Fitting a nanobody to the co-chaperonin GroES

This site on GroES poses a problem of mixed chemistry. Its strands and loops set hydrophobic side chains beside acidic ones, so a binder must cover the greasy patches without leaving a charge or polar group buried and unpaired. The binder here is a nanobody, numbered sequentially along its chain rather than by an antibody scheme. All structures and changes in binding come from a computational model that judges predicted interfaces, and none is measured.

GroES target: MNIKPLADRVLILPAPAEEKTIGGIIIPDTAKEKPLKGEVVAVGHGTKDEEMVLKVGDTVLYGKYAGTELEVEGTKYLIMRQSDVLAILG

Starting nanobody: EVQLVESGGGLVQPGGSLRLSCAASGRTDSILRMGWFRQAPGKGRELVASIGLRSGITYYPDSVEGRFTISRDNAKRMVYLQMNSLRAEDTAVYYCAAGSSAIVPEDYDYWGQGTQVTVSS

A model of the two together, with the target as the first chain:
Amino acid sequence: MNIKPLADRVLILPAPAEEKTIGGIIIPDTAKEKPLKGEVVAVGHGTKDEEMVLKVGDTVLYGKYAGTELEVEGTKYLIMRQSDVLAILG
Amino acid sequence: EVQLVESGGGLVQPGGSLRLSCAASGRTDSILRMGWFRQAPGKGRELVASIGLRSGITYYPDSVEGRFTISRDNAKRMVYLQMNSLRAEDTAVYYCAAGSSAIVPEDYDYWGQGTQVTVSS
Repeated sequence: MNIKPLADRVLILPAPAEEKTIGGIIIPDTAKEKPLKGEVVAVGHGTKDEEMVLKVGDTVLYGKYAGTELEVEGTKYLIMRQSDVLAILG
Repeated sequence: EVQLVESGGGLVQPGGSLRLSCAASGRTDSILRMGWFRQAPGKGRELVASIGLRSGITYYPDSVEGRFTISRDNAKRMVYLQMNSLRAEDTAVYYCAAGSSAIVPEDYDYWGQGTQVTVSS
């Protein structure tokens, strides 16, 4: 089953969070506030007020709390509005 | 068309490791994502790893618990699955799959023939 985002929404596959432990189990607080990376896997058609500029295959940055988590057949995604995406990488 | 050929399956003891390989050939320019699926007897196909070919972004379901690593060699048109700390429940036929934007099995356009992995003492 395909998920087709409506309007100006996009479907994001989050990159894995990188965990680093050096000499112990300590995660720096500053890592909590960095934007997260993901891949756009589906896009909506946009609206007349918000043209869809994200494309499938784009690597993007988004905020840690952006979007709504979805799980489809064991795979976890985020769905969010295009305006919640901070930047396209590369 | 795209052809996918898996190799590297076999019999291994619990706790052991295997490395699966998938060779891609043909018209691969439209492929955005490749992945590995497995199918145990009497069950549906389950994604175990995928990698975006442009982004490098990997995905692993919780069921593999960090034991598997997917990687790609673009120059050789190869995708690999390193499986460590294997358990009896990992026994399955493993399939390589490729698609333009698909994440679920029905959205992958191309599939290999499968390679058997058996974890048994």

At the start, the binder's R33 in CDR1 forms a salt bridge with the target's E39, which also takes a hydrogen bond from S55 in CDR2. The binder's I57 and Y59 lie against neighbouring target residues, and CDR3 rests I103 on a hydrophobic patch while holding E106 near the like charge of the target's E73. Each variant is compared with the parent sequence, meaning the best design so far. Swaps are always in the binder, and the residues they touch belong to GroES.

Variant 1. S101N, I103Q and P105N all fall in CDR3. S101 grazes V41 and V56, I103 packs against V41, T75 and Y77, and P105 only brushes E73. Predicted affinity is far higher, and this becomes the parent sequence. N101 and Q103 both hydrogen-bond to the target's N2. Q103 also bonds to the backbone of I3 and lies against N2, I3, L11 and V41, while N105 rests on E73 and bonds to T75 and the backbone of V72. Amides can both donate and accept hydrogen bonds, which probably suits this polar rim, though no single swap can take the credit.

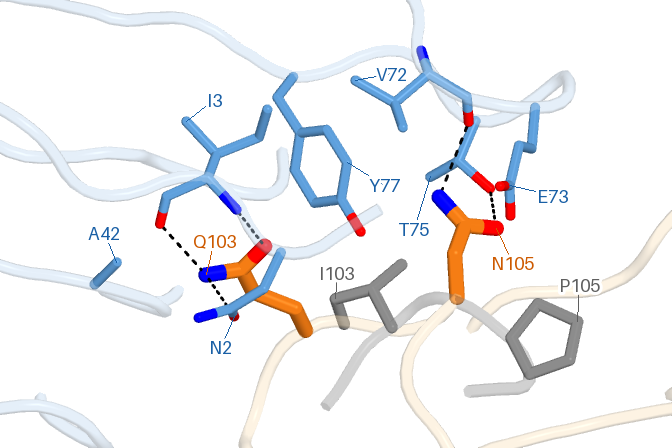
I103Q and P105N near GroES N2, I3, V72, E73 and T75, with old side chains gray, new ones orange and target residues blue. Here and below, any dashes link polar atoms that lie close in one sampled model; only those that persist from model to model count as bonds in the text.

Variant 2. E106A shortens a CDR3 glutamate that now lies against M1 and N2 and hydrogen-bonds to their backbone. The variant is predicted to bind more tightly, and the swap is kept. Alanine makes only glancing contact with those residues. The glutamate's bonds may not have repaid the cost of taking a charge out of water beside an acidic surface.

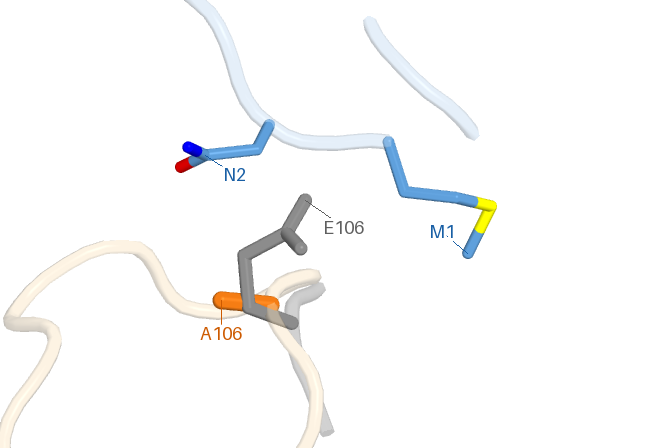
E106A beside the target's M1 and N2.

Variant 3. G52R and Y59F alter CDR2, where G52 scarcely reaches E39 and Y59 packs against T75 and hydrogen-bonds to it. This pair scores far below the parent sequence and is dropped. R52 packs on L13 and E39 and forms a salt bridge with E39, but the binder's R33 loses its own bridge, and F59 finds no steady contact. The new arginine may simply displace an existing partner, although the two swaps cannot be separated.

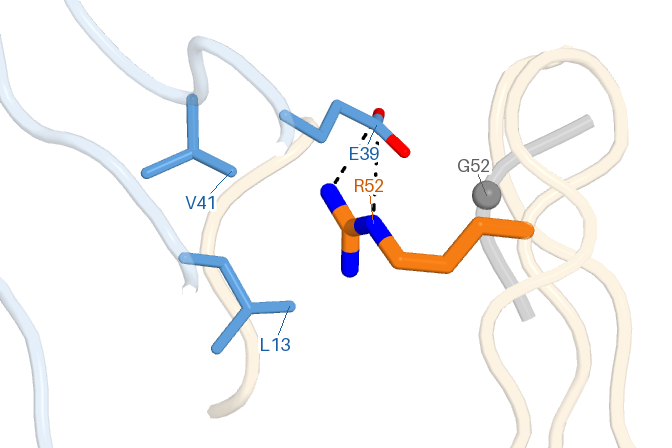
G52R with the target's L13, E39 and V41.

Variant 4. L32I changes a CDR1 leucine that rests on V56, and A102N a CDR3 alanine that rests on V41. Predicted affinity is lower, so neither is kept. The binder shifts position: I32 touches V56 and G57, N102 has no steady partner, and the hydrogen bonds from N101 and Q103 to N2 and from Y59 to T75 disappear. A larger, polar residue may fit poorly against V41.

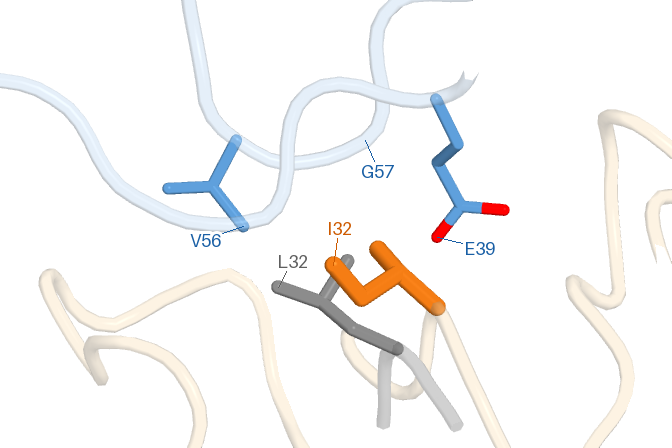
L32I with the target's E39, V56 and G57.

Variant 5. R33Q, G52T and R54K span CDR1 and CDR2. R33 pairs with E39, and G52 just reaches the same glutamate. R54 bridges to D58, packs on G57 and bonds to the backbone of V56. The variant is expected to be a much weaker binder and is set aside. The model cannot place it with confidence, so no new contacts can be read. Losing the charge opposite E39 is one plausible cause among several.

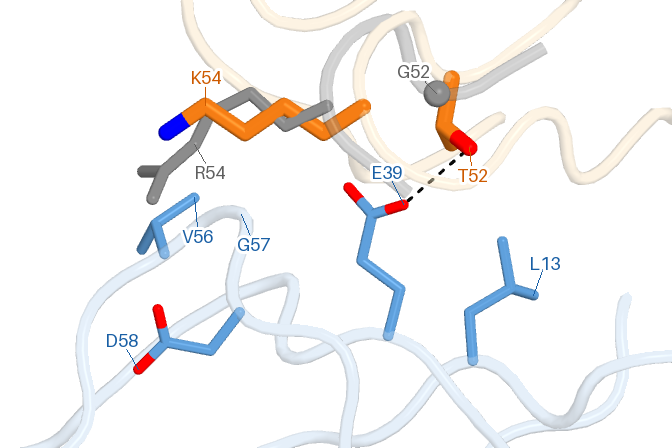
R54K and G52T near the target's E39, V56, G57 and D58.

Variant 6. N105L replaces the CDR3 asparagine that lies against E73 and hydrogen-bonds to T75. It is predicted to bind far more weakly, and asparagine stays. In a shifted pose, L105 packs on V41 and V56 and makes a backbone hydrogen bond with V41, while N101 and Q103 lose their bonds to N2 and A102 leaves V41. Leucine cannot make the amide's bonds and seems to draw the loop toward a greasier spot, at the expense of its neighbours.

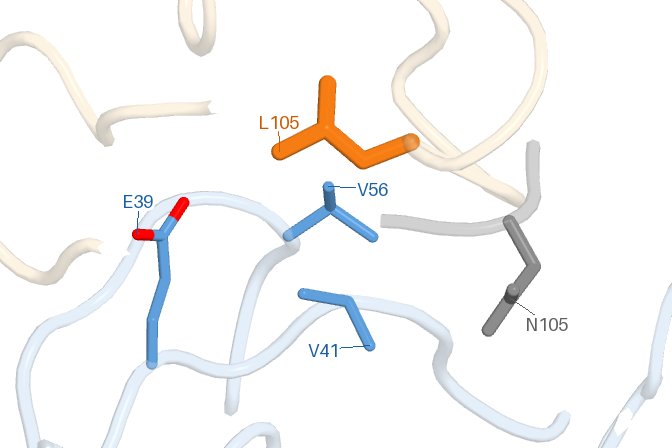
N105L near the target's E39, V41 and V56, with the old binder laid onto the new pose.

Variant 7. R33W and I57H put rings in place of the arginine paired with E39 and the CDR2 isoleucine that covers A15, G38 and E39. Predicted affinity is much lower, and both are discarded. No reliable pose emerges. Tryptophan cannot form the salt bridge, and histidine is more polar and differently shaped than isoleucine, so either could be responsible.

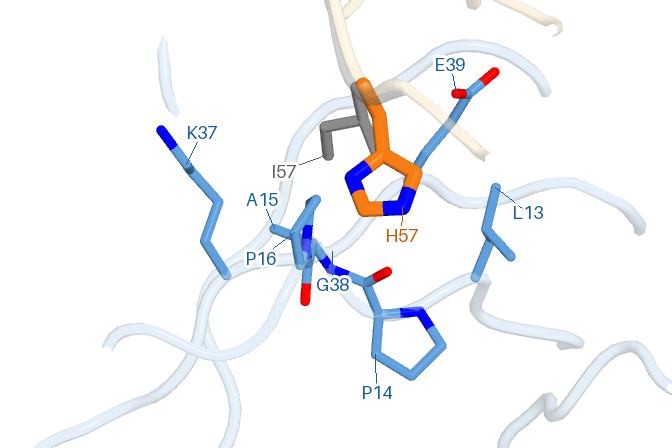
I57H near the target's A15, K37, G38 and E39, with the variant laid onto the earlier design's pose.

Variant 8. S55N, A102R and A106V enlarge three small residues. S55 in CDR2 hydrogen-bonds to E39, while in CDR3 A102 sits on V41 and A106 skims M1 and N2. The result scores far below the parent sequence, which stands. The placement is too uncertain to show contacts. Crowding is a reasonable guess, particularly with a long, charged arginine facing V41.

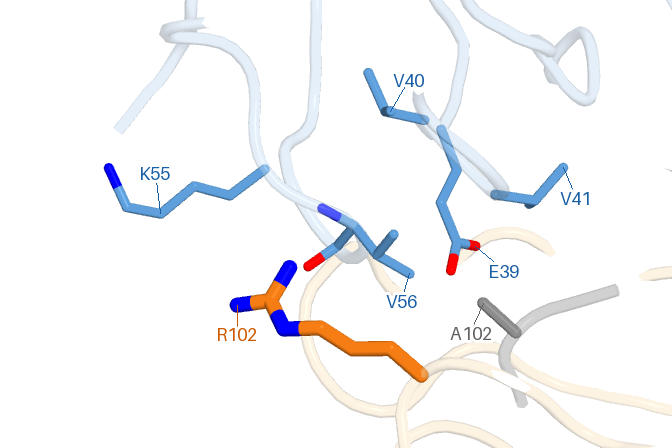
A102R near the target's E39, V41 and V56, with the variant laid onto the earlier design's pose.

Variant 9. L32A trims the CDR1 leucine on V56, and T58A trims a CDR2 threonine in faint contact with P16. This variant is expected to be a stronger binder and becomes the parent sequence. A32 has no steady contact, A58 still only grazes P16, and the binder's Y59 gains packing on L13. CDR2 may settle a little better, but the contacts do not clearly explain the gain.

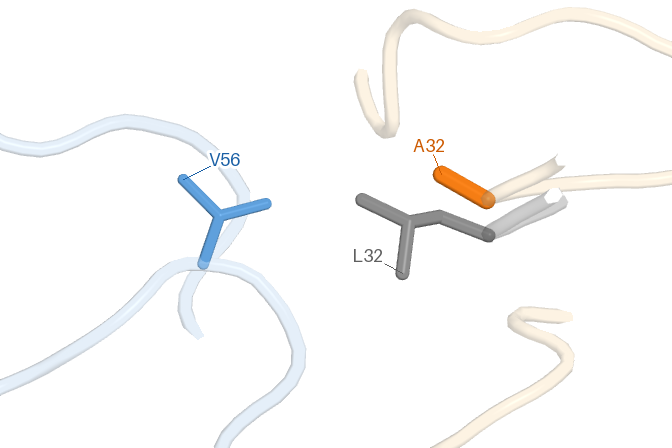
L32A beside the target's V56.

Variant 10. G99S and D107E change CDR3 residues that have no steady contact with GroES. Predicted affinity is essentially unchanged, and the swaps are not adopted. Neither new side chain engages the target, which probably explains their lack of effect.

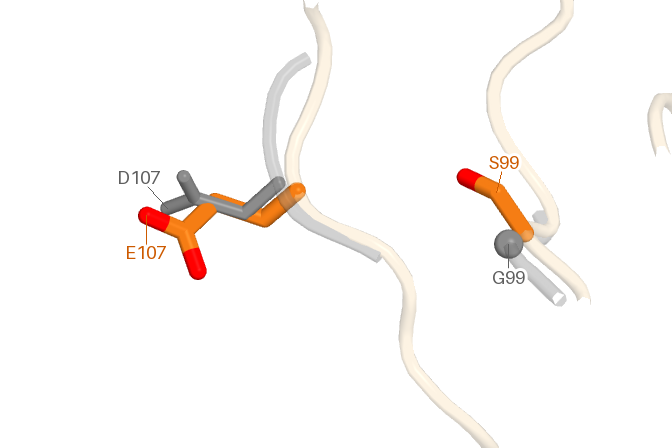
G99S and D107E, with no target residue close enough to be drawn.

Variant 11. S30D adds a negative charge in CDR1, at a serine with no lasting target contact. It scores level with the parent sequence, which is retained. D30 also stays clear of the target, presumably leaving its charge in water. Elsewhere, N105 trades its bond to the V72 backbone for one to Y77.

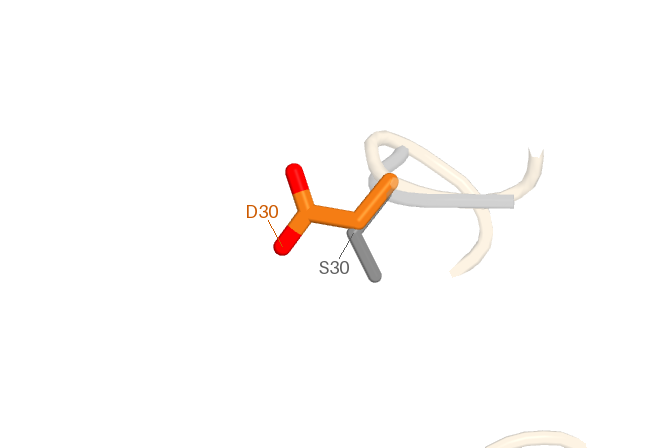
S30D, with no target residue near enough to show.

Variant 12. A102M lengthens the CDR3 side chain that packs on V41. The variant is predicted to bind much more weakly and is rejected. It yields no trustworthy pose. Methionine is hydrophobic, so polarity cannot be the whole problem here. Together with the variants carrying asparagine and arginine, this suggests that position 102 has room only for something small.

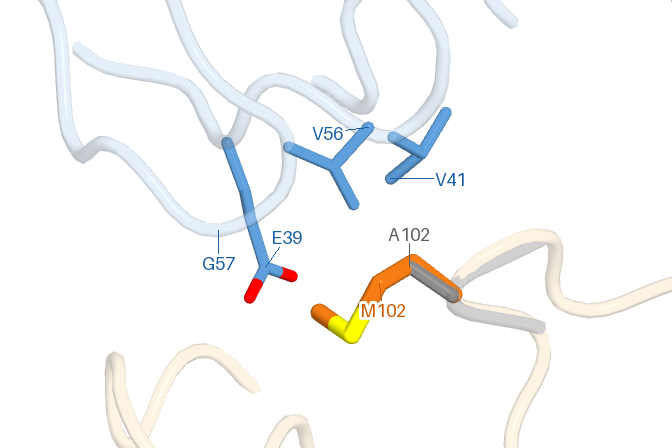
A102M with the target's E39, V41, V56 and G57.

Variant 13. Y59H changes the CDR2 tyrosine that packs on L13 and T75 and bonds to T75, while G99S changes a CDR3 glycine with no steady contact. Predicted affinity is about the same, so the parent sequence stays. H59 keeps the packing without the hydrogen bond, S99 gains no partner, and N105 loses its bond to the V72 backbone. The tyrosine's hydroxyl therefore looks dispensable, and its loss alone is unlikely to explain variant 3.

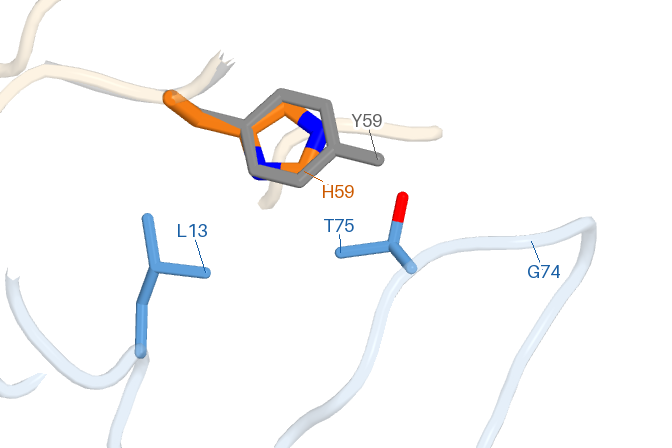
Y59H with the target's L13, G74 and T75.

Variant 14. N105M and A106Y alter adjacent CDR3 positions. N105 bonds to T75 and the V72 backbone and lies against E73, and A106 brushes M1. The variant is expected to be a far weaker binder and is not kept. The pose moves, putting M105 on N2 and K4 and Y106 on V41. The N101 bond to N2, the Y59 bond to T75 and the A102 packing on V41 are lost. As with leucine, a hydrophobic residue at 105 accompanies a displaced loop, though the bulky tyrosine may contribute.

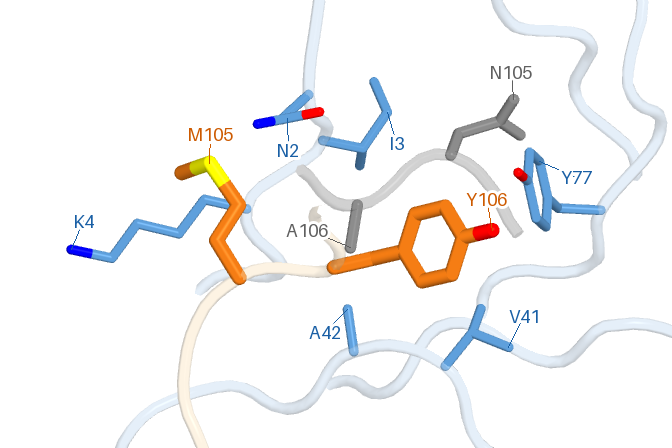
N105M and A106Y near the target's N2, K4 and V41, with the old binder laid onto the new pose.

Variant 15. I57K replaces the CDR2 isoleucine on A15, G38 and E39. Q103W replaces the CDR3 glutamine that bonds to N2 and the I3 backbone and packs as far as L11 and V41. The pair scores far below the parent sequence and is abandoned. No dependable pose is found. Lysine brings charge to a packing position and tryptophan cannot reproduce the amide's bonding, so either may be at fault.

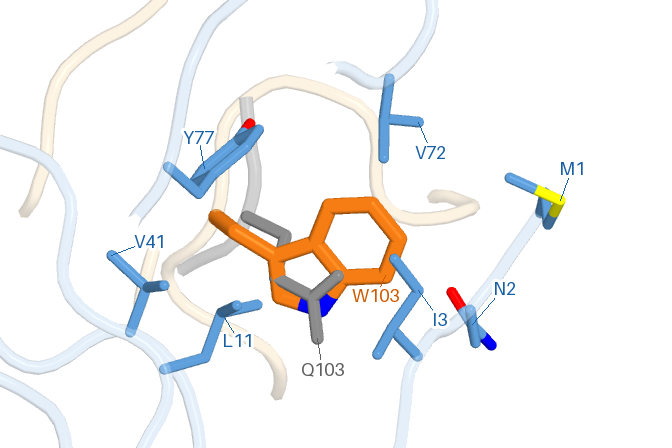
Q103W near the target's N2, I3, L11 and V41.

Variant 16. M34V changes a CDR1 methionine that has no steady contact with the target. Predicted affinity barely moves, and methionine is retained. Valine makes no steady contact either. This position usually points into a nanobody's core, where the model appears to tolerate the smaller residue.

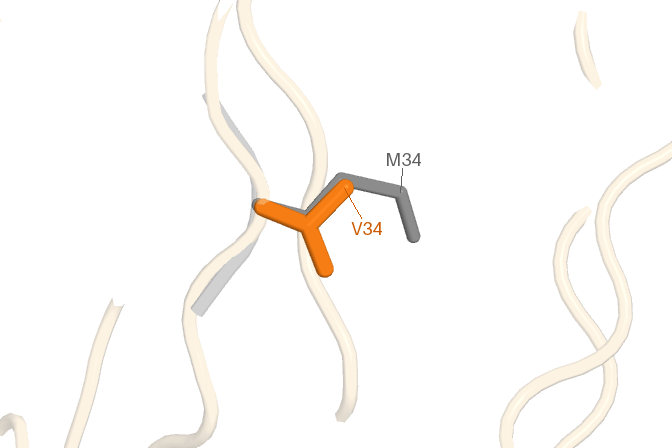
M34V, with no target residue within drawing range.

Variant 17. A32L restores the CDR1 leucine, alongside Y59H and G99S. A32 and G99 have no steady partners, while Y59 packs on L13 and T75 and bonds to T75. The variant is predicted to bind about as tightly as the parent sequence and is not taken forward. L32 only grazes V56, H59 packs on T75, and S99 stays free. R54 loses its bridge to D58, and N105 bonds to Y77 instead of the V72 backbone. The resemblance to variant 13 suggests that leucine versus alanine at 32 matters little here.

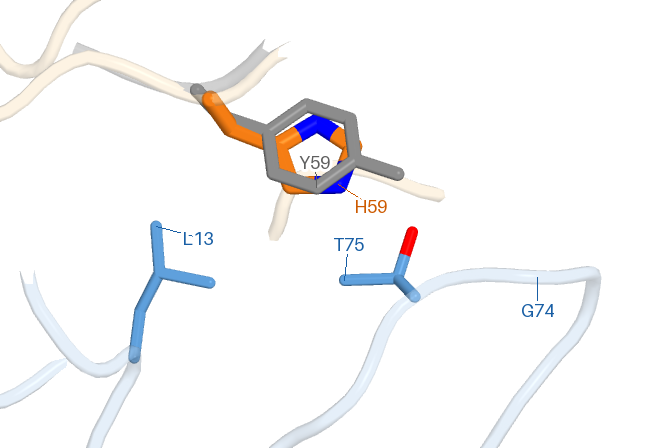
Y59H beside the target's L13, G74 and T75.

Variant 18. D107E lengthens a CDR3 aspartate that has no steady target contact. It scores on a par with the parent sequence, which remains in place. E107 keeps the charge and likewise finds no partner, consistent with variant 10.

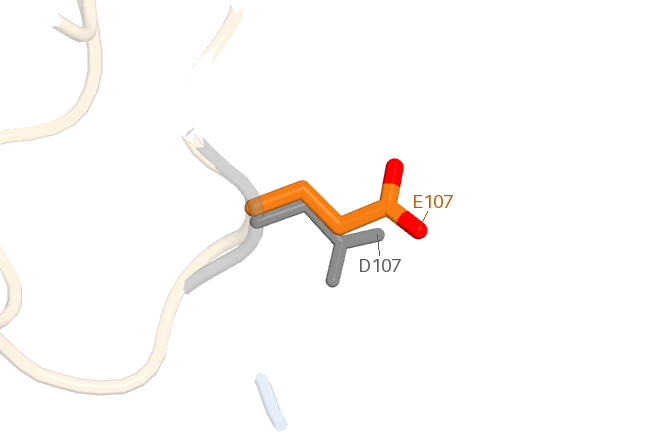
D107E, with no target residue close enough to appear.

The best design overall is variant 9, which carries L32A, T58A, S101N, I103Q, P105N and E106A. Its predicted affinity is far higher than that of the starting nanobody, and its modelled interface is moderately confident.

Final nanobody: EVQLVESGGGLVQPGGSLRLSCAASGRTDSIARMGWFRQAPGKGRELVASIGLRSGIAYYPDSVEGRFTISRDNAKRMVYLQMNSLRAEDTAVYYCAAGSNAQVNADYDYWGQGTQVTVSS

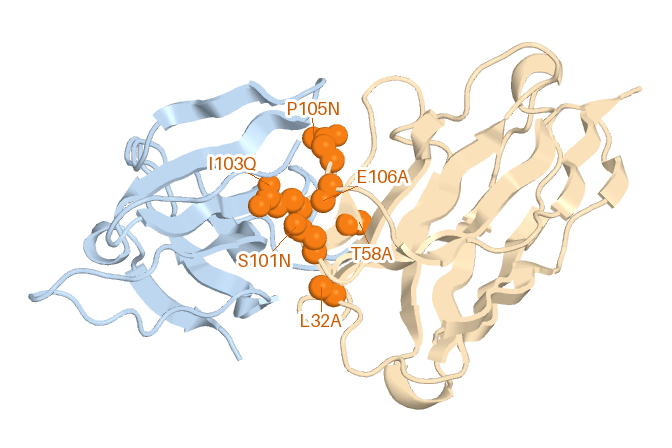
The final complex, with GroES pale blue, the nanobody pale orange and side chains that differ from the start as orange spheres.

The predictions favor a binder that meets the polar rim of this site with neutral amides in CDR3: N101 and Q103 toward the target's N2 and I3, and N105 toward V72, E73 and T75. Between them, a small A102 fits against V41, and V104 packs on L13 and T75 with a backbone bond to Y77. Alanine is preferred to glutamate at 106.

Around the target's E39, the favored arrangement keeps the binder's R33 as the counter-charge, S55 as a hydrogen-bond partner and I57 as hydrophobic cover, with glycine at 52. These positions were changed only in combinations, so their individual worth is uncertain. Tyrosine or histidine at 59 can rest on T75, while the bridge from R54 to the target's D58 appears expendable. Binder positions 30, 34, 99 and 107 tolerate the swaps tried. The predictions argue against bulk at 102, hydrophobic replacements at 105, and changes that cost R33 its pairing with E39.